# Fitting a helical minibinder to a bacterial tyrosine phosphatase

The surface this binder covered on its target, a bacterial protein-tyrosine-phosphatase, was rich in aromatic rings. Several tyrosines and a tryptophan lay among charged side chains, offering both flat faces to pack against and partners for salt bridges. All structures and outcomes here came from computational prediction, and none was measured in an experiment.

The target sequence: MNIIFVCYGNICRSTMAEFMMKHYVKKRGLEELYHIESAGTSRENLGDDTYYRAQQTLREHNIPYQKRRARQINQQDYEFFDYILCMDDNNLYTLKYMFNGDSFKKCHKIMSFSGSADDVADPWYTRNFEKTFEDLELGINAFLDKMEESGAHKN

The starting binder, 90 residues long: MSEKEEKIFEEFAKLIKEHRKLYKELKRKNIKLDKLEKSLSEEEKKKMEKEIEKVKNEAVELKNFLKKKFGEKYEELVSKFLEKYPKELQ

Modelled complex:
Amino acid sequence: MNIIFVCYGNICRSTMAEFMMKHYVKKRGLEELYHIESAGTSRENLGDDTYYRAQQTLREHNIPYQKRRARQINQQDYEFFDYILCMDDNNLYTLKYMFNGDSFKKCHKIMSFSGSADDVADPWYTRNFEKTFEDLELGINAFLDKMEESGAHKN
Amino acid sequence: MSEKEEKIFEEFAKLIKEHRKLYKELKRKNIKLDKLEKSLSEEEKKKMEKEIEKVKNEAVELKNFLKKKFGEKYEELVSKFLEKYPKELQ
Repeated sequence: MNIIFVCYGNICRSTMAEFMMKHYVKKRGLEELYHIESAGTSRENLGDDTYYRAQQTLREHNIPYQKRRARQINQQDYEFFDYILCMDDNNLYTLKYMFNGDSFKKCHKIMSFSGSADDVADPWYTRNFEKTFEDLELGINAFLDKMEESGAHKN
Repeated sequence: MSEKEEKIFEEFAKLIKEHRKLYKELKRKNIKLDKLEKSLSEEEKKKMEKEIEKVKNEAVELKNFLKKKFGEKYEELVSKFLEKYPKELQ
């Protein structure tokens, strides 16, 4: 199953989600079933690594991470990934514009899997990366639980 | 597009551009504070935090105003904005 996390800049929320989900699938014994990446809707931070406060939060929660470079999502990503998991309504609207209305219905807000219409709050507004982590943990695990319930983890 | 619809879109576009300027300023100030935090006095840190809070409040107020003013048309207007100003994806 091919998963890409998306936020605006690909240095905070989507990068944290990528490393968190990689860790959670490994802990569940599902690592071989998932291919996980992240990207941004913008090119603003092209080539930048994960923001240092996001890295710090991952370390505090014992989530492994590695160097990577921010990139913009493209049409090849839309074709390859089964799920495009974004953080907020503006991400979703931008993705639908970029991919001609998202006719294959690949784009979802990550918190929607927990039954919530809420966004994953942007840490530039909240200055609270711990809250970002908590939201992502809830949404990612709800996504994995829903995939389990659907039979996607069988075999 | 009718003259009325074009005027509504131009107003939306102006406000969205203002919000994006505030967002970029907010991000820049946060990054600056994070880089300087260990070298700043508590007084300097508090001053920078007050500046960040002011910009954040302006950005939040404008975002909420946009959603309330344009209501159900908000998503459509965002799509039109991105079509006309593709550099906003750069």

The binder's first helix ran across target W124 and Y125 and reached target Y51, Y52 and R53. Its second helix met target Y125 and R127, while its third lay along target Y93, T94 and Y97 and ended near target R43. Each mutant was compared with the incumbent, the best design up to that point. Substitutions always refer to the binder.

## 1. E49->Q + L89->T

Predicted binding fell sharply with E49->Q + L89->T. Binder E49 had formed a salt bridge with target R127, and the L89 backbone had hydrogen-bonded to target R43 and Q72. Glutamine removes the charge, and threonine suits a helix less well than leucine. The mutant could not be placed reliably on the target, so the cause remained open.

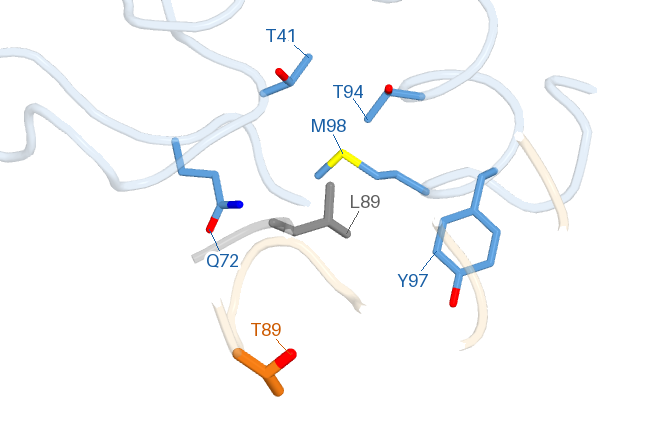
L89->T laid onto the earlier pose, with the old side chain gray, the new one orange, and target T41, Q72, T94, Y97 and M98 blue. In every panel, a dashed line is a polar contact in that particular model; the description keeps to bonds found in a majority of the models.

## 2. L26->P + E75->N

L26->P + E75->N was predicted to be strongly destabilizing for binding. Binder L26 had rested against target W124 and Y125, and E75 against target Y93. No dependable pose emerged afterward. Proline lacks the backbone hydrogen a helix needs and may have distorted the first helix, although its effect was not separated from that of the asparagine.

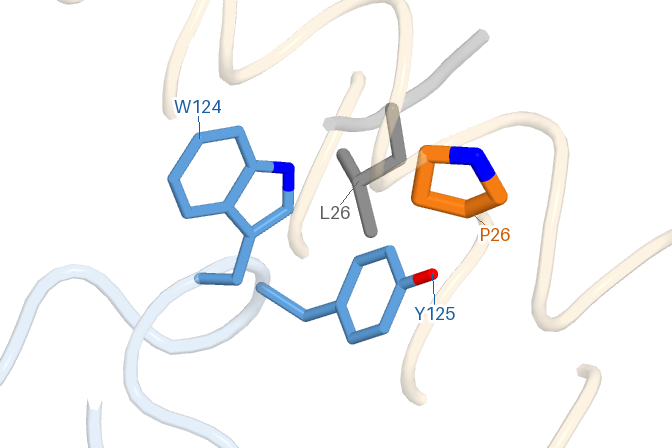
L26->P beside target W124 and Y125.

## 3. L26->V + Q90->G

The modelled interface of L26->V + Q90->G was far worse than the incumbent's. The shorter valine kept target Y125 but lost W124, while glycine gave up packing on target R43 and only grazed Y8. The binder shifted, gaining contacts through K27 and N30 but losing the hydrogen bonds from H19 to target Y125 and from Y23 to target D122. Leucine's reach across both rings may have helped hold the helix in place.

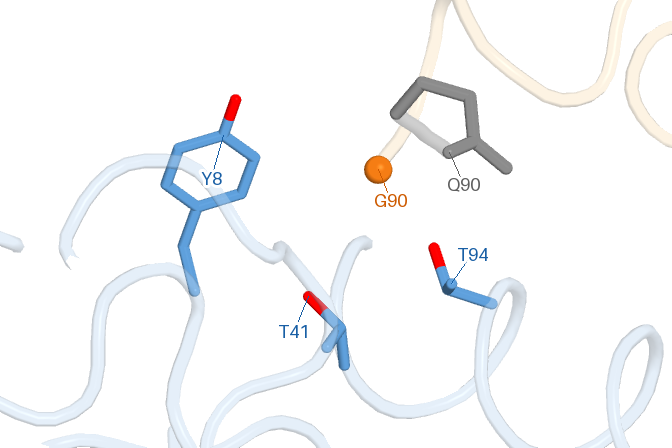
Q90->G near target Y8, T41 and T94, with the old binder laid onto the new pose.

## 4. E88->D + L89->M

Predicted binding moved little with E88->D + L89->M. Neither new residue kept a consistent hold on the target, so the backbone hydrogen bonds from position 89 to target R43 and Q72 disappeared. Binder Y74 also lost its packing on target Y93, while the K35 backbone gained a bond to target Y52. The lost contacts were apparently dispensable or compensated.

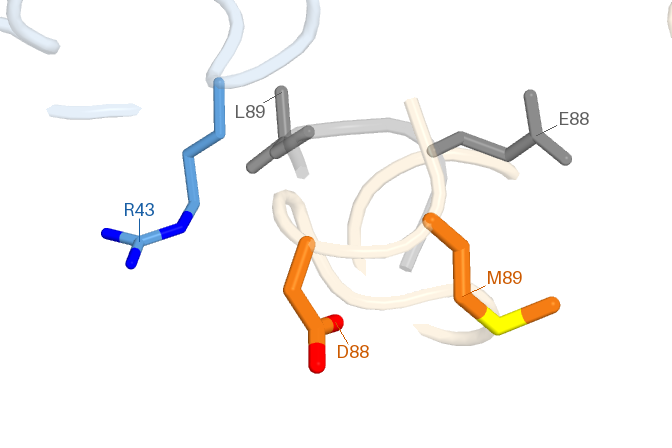
E88->D + L89->M with target R43.

## 5. K27->Y + D34->L

The computed verdict on K27->Y + D34->L was severe destabilization of the complex. Binder K27 had paired with target E44 and hydrogen-bonded to N45. Binder D34 had paired with target R53 and hydrogen-bonded to Y51 and Y52. Neither replacement can form a salt bridge, a plausible reason why no convincing pose remained.

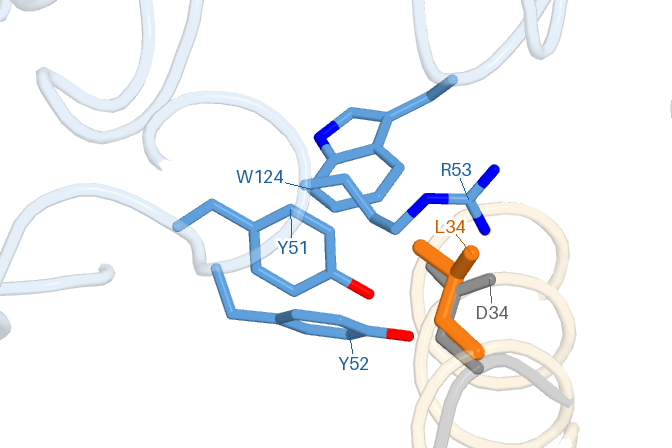
D34->L laid onto the earlier pose, among target Y51, Y52, R53 and W124.

## 6. D34->Q + V60->M

D34->Q + V60->M was expected to bind far worse than the incumbent, and its placement was uncertain. Glutamine can still hydrogen-bond, but it is longer than aspartate and offers target R53 no negative charge. Methionine also added length where binder V60 had fitted against target Y125, so either substitution could have contributed.

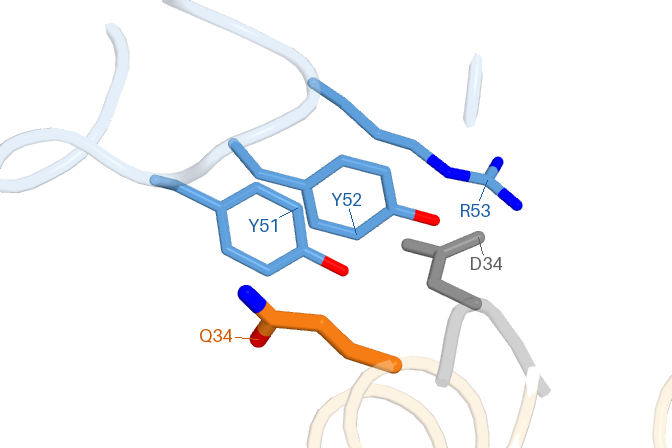
D34->Q with target Y51, Y52 and R53.

## 7. D34->I + I52->W

D34->I + I52->W sent predicted binding steeply downward, again without a trustworthy pose. Tryptophan may have crowded target R127, which binder I52 had leaned on. Still, three different replacements of D34 had now accompanied large losses, suggesting that a short, acidic side chain suited target Y51 and R53.

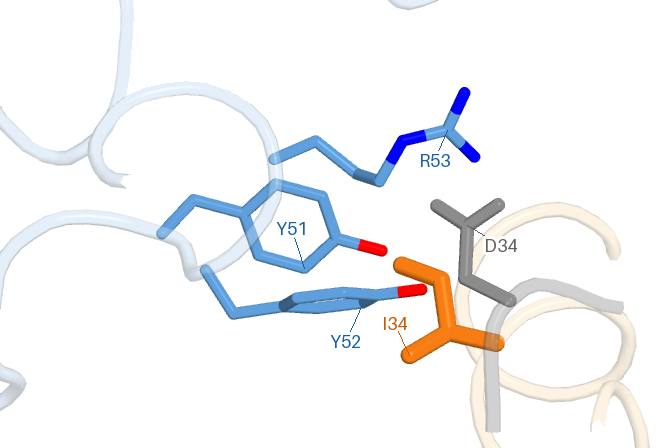
D34->I laid onto the earlier pose, beside target Y51, Y52 and R53.

## 8. R20->L + L89->Y

R20->L + L89->Y was neutral for predicted binding. Leucine dropped the hydrogen bond from binder R20 to target Y8. The new tyrosine packed against that same ring and kept the backbone bond to target R43. The changes may have cancelled, or both may have mattered little. The starting design remained the incumbent.

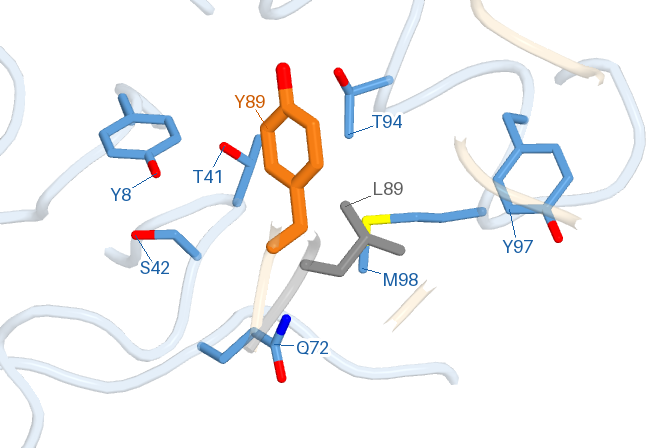
L89->Y amid target Y8, S42, Q72, T94 and Y97.

## 9. S79->I + Q90->L

The modelled interface of S79->I + Q90->L was better than the incumbent's. Residue 90 left target R43 to pack on target N90 and form a backbone hydrogen bond to T94. Binder I79 only brushed target Y93, K96 and Y97, where serine had brushed Y97 alone.

Elsewhere, salt bridges formed from binder K67 to target D89 and from binder E75 to target K96. Binder V78 settled on target Y93, although Y23 lost target Y8. The two hydrophobic side chains may together have helped seat the third helix, and both were carried forward.

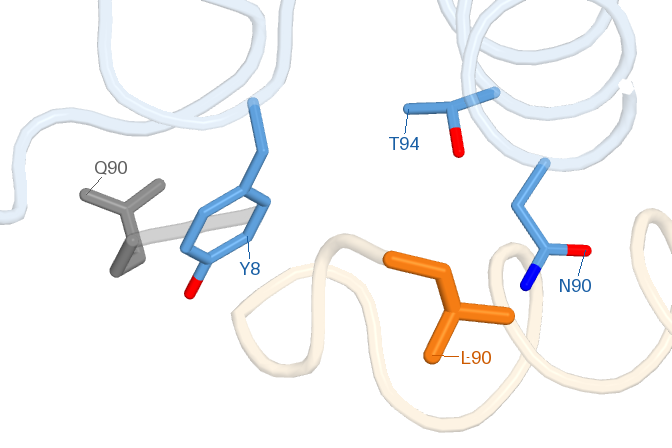
Q90->L near target Y8, N90 and T94, with the old binder laid onto the new pose.

## 10. N30->T + E83->Q

Predicted binding stayed level with the new incumbent after N30->T + E83->Q. Threonine still packed on target W124 but lacked asparagine's hydrogen bonds to that residue's backbone and to R127. Binder Q83 lay against target Y97 as glutamate had. Neither those hydrogen bonds nor the charge at 83 appeared essential.

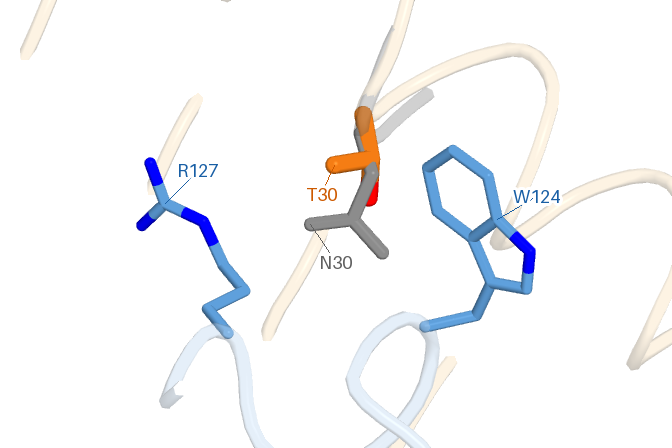
N30->T beside target W124 and R127.

## 11. E49->D + L82->R

E49->D + L82->R was computed to destabilize binding. Aspartate preserved the salt bridge to target R127. Arginine added a hydrogen bond to target T94 but surrendered leucine's packing on Y97, and binder K67 and Y74 lost their polar links to target D89 and N90. New packing by binder I52 and I79 apparently did not cover the cost.

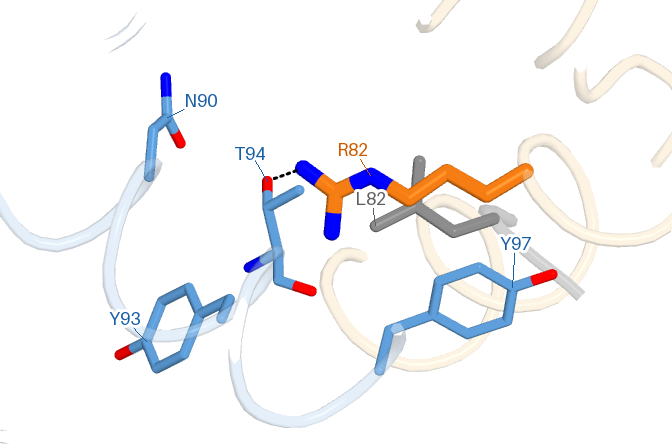
L82->R with target N90, Y93, T94 and Y97.

## 12. V78->H + L82->Y

V78->H + L82->Y gave a worse predicted interface than the incumbent. Histidine kept target Y93 and also reached N90. Tyrosine kept target T94 and Y97 and added a backbone hydrogen bond to the latter. These gains do not explain the decline, though two larger rings may have been awkward to accommodate.

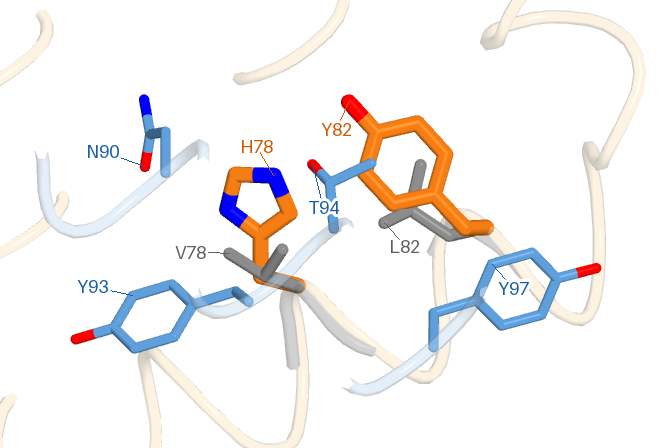
V78->H + L82->Y facing target N90, Y93, T94 and Y97.

## 13. E75->S + L82->R

Computed binding went down with E75->S + L82->R. The small serine lost both the packing on target Y93 and the salt bridge to K96. Arginine this time retained target Y97 as well as T94, yet binder K67 and Y74 again lost their links to target D89 and N90. That repetition suggested R82 disturbed the surrounding interface, though it was never tested alone.

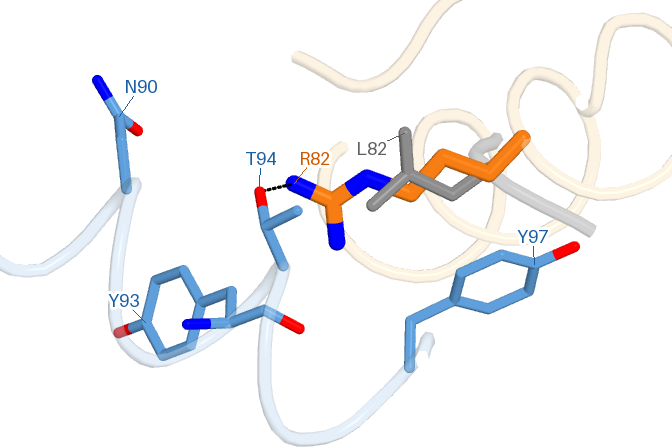
L82->R alongside target N90, Y93, T94 and Y97.

## 14. L82->H + L89->Y

The prediction for L82->H + L89->Y was neutral. Histidine preserved the packing on target T94 and Y97 and added hydrogen bonds to both. Binder Y89 spread over target Y8, S42 and R43, where leucine had met only S42. Position 82 could apparently accept a compact polar ring, at least with this partner, but the incumbent stayed.

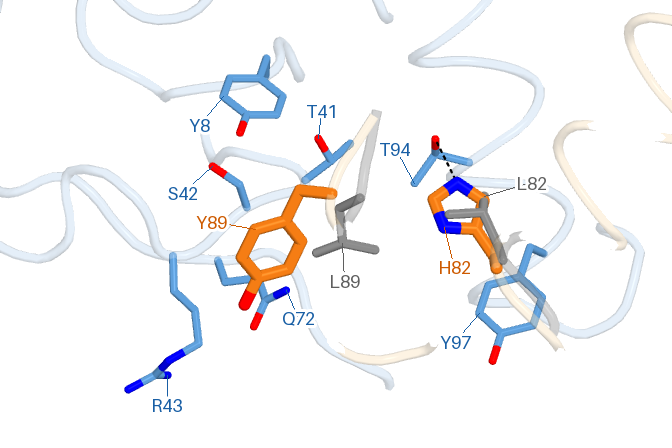
L82->H + L89->Y with target Y8, S42, R43, T94 and Y97.

## 15. L26->S + I79->L

L26->S + I79->L was expected to bind far worse than the incumbent. Serine scarcely reached target W124 and Y125, which leucine had covered. Binder L79 gained packing on target Y97, and Y23 regained target Y8, leaving the loss of hydrophobic bulk at 26 as the likelier cause.

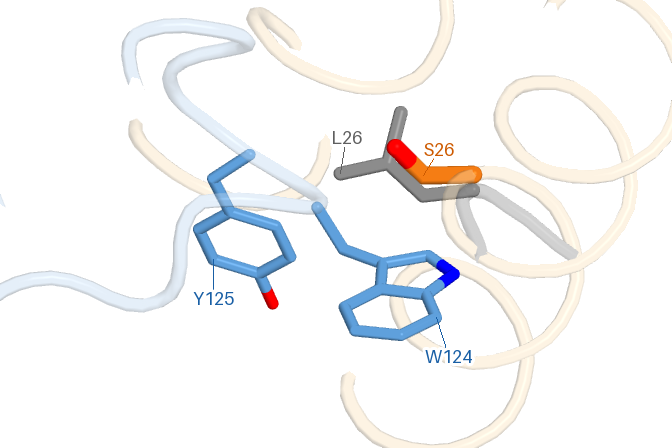
L26->S next to target W124 and Y125.

## 16. N30->V + P86->G

Predicted binding rose with N30->V + P86->G. Valine packed on target W124 and R127 without asparagine's hydrogen bonds. Glycine, like proline, only skimmed target Y97, but binder L90 now packed on target T94 and Y97 and bonded backbone to backbone with R43. Binder K67 and Y74 lost their links to target D89 and N90, so those losses did not always mean a decline.

Valine may have suited the tryptophan's face, or glycine may have freed the tail to settle. Both substitutions entered the incumbent.

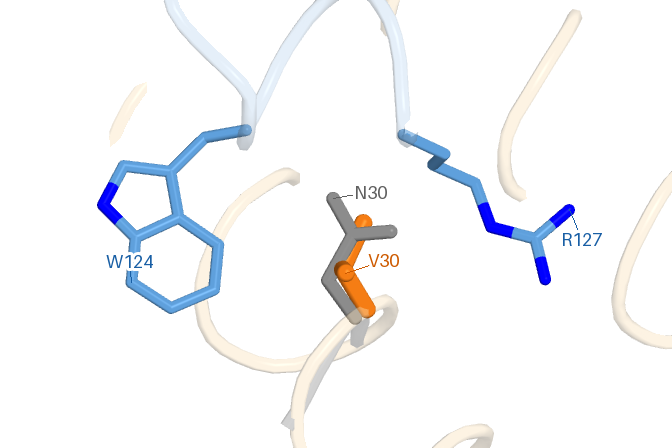
N30->V with target W124 and R127.

## 17. R20->F + K67->N

R20->F + K67->N was modelled as neutral for binding. Phenylalanine turned a glancing contact with target Y8 into packing, while asparagine lost a faint one with target D89. Binder K24 gained a salt bridge to target E44. These contacts seemed to add little overall, and the pair was not kept.

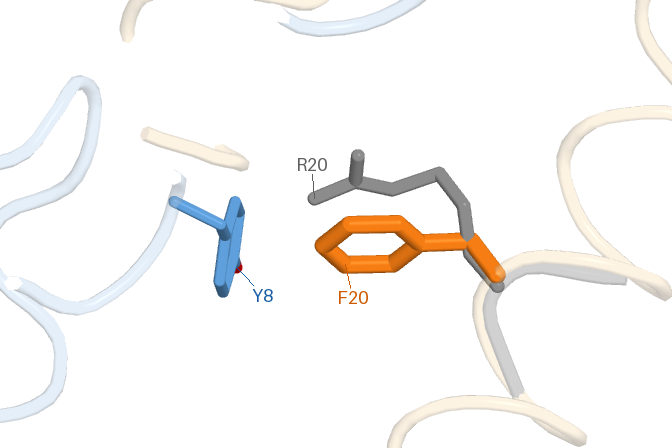
R20->F beside target Y8.

## 18. K63->E + V78->T

The predicted interface of K63->E + V78->T was about equal to the incumbent's. Position 63 hardly met target N90 with either charge, which may explain why the reversal was tolerated. Threonine, similar in shape to valine, kept the packing on target Y93.

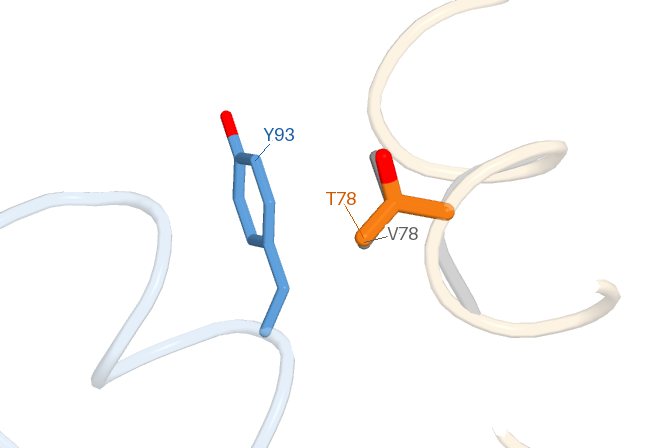
V78->T against target Y93.

## What this target wants from a binder

The best design was mutant 16, carrying N30->V + S79->I + P86->G + Q90->L. It had a confidently modelled interface and was predicted to bind far better than the start.

Its sequence: MSEKEEKIFEEFAKLIKEHRKLYKELKRKVIKLDKLEKSLSEEEKKKMEKEIEKVKNEAVELKNFLKKKFGEKYEELVIKFLEKYGKELL

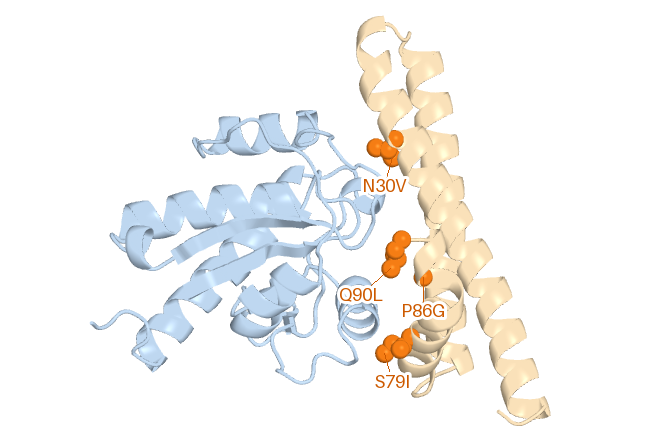
The final complex, with the target pale blue, the binder pale orange, and side chains that differ from the start as orange spheres.

Every mutant changed two residues, so lessons about single positions are inferences. The predictions favored a first helix that covered target W124 and Y125 with aromatic and hydrophobic side chains: Y23, L26, V30 and I31. Around these sat matched charges, with binder K27 at target E44, D34 and E37 at target R53, and an acidic residue at 49 facing target R127.

Along the third helix, they favored a compact side chain at 78 on target Y93, glutamate at 75 near target K96, and a medium-sized residue such as leucine at 82. Isoleucine at 79 and glycine at 86 accompanied a terminal leucine that lay against target T94, Y97 and M98. Binder positions 20, 63, 67 and 88 appeared tolerant.

The predictions argued most strongly against shortening L26, putting proline there, or removing the charge of D34, and less strongly against arginine or tyrosine at 82. Extra hydrogen bonds alone were a poor guide: the favored designs kept the target's rings covered and the neighboring charges paired.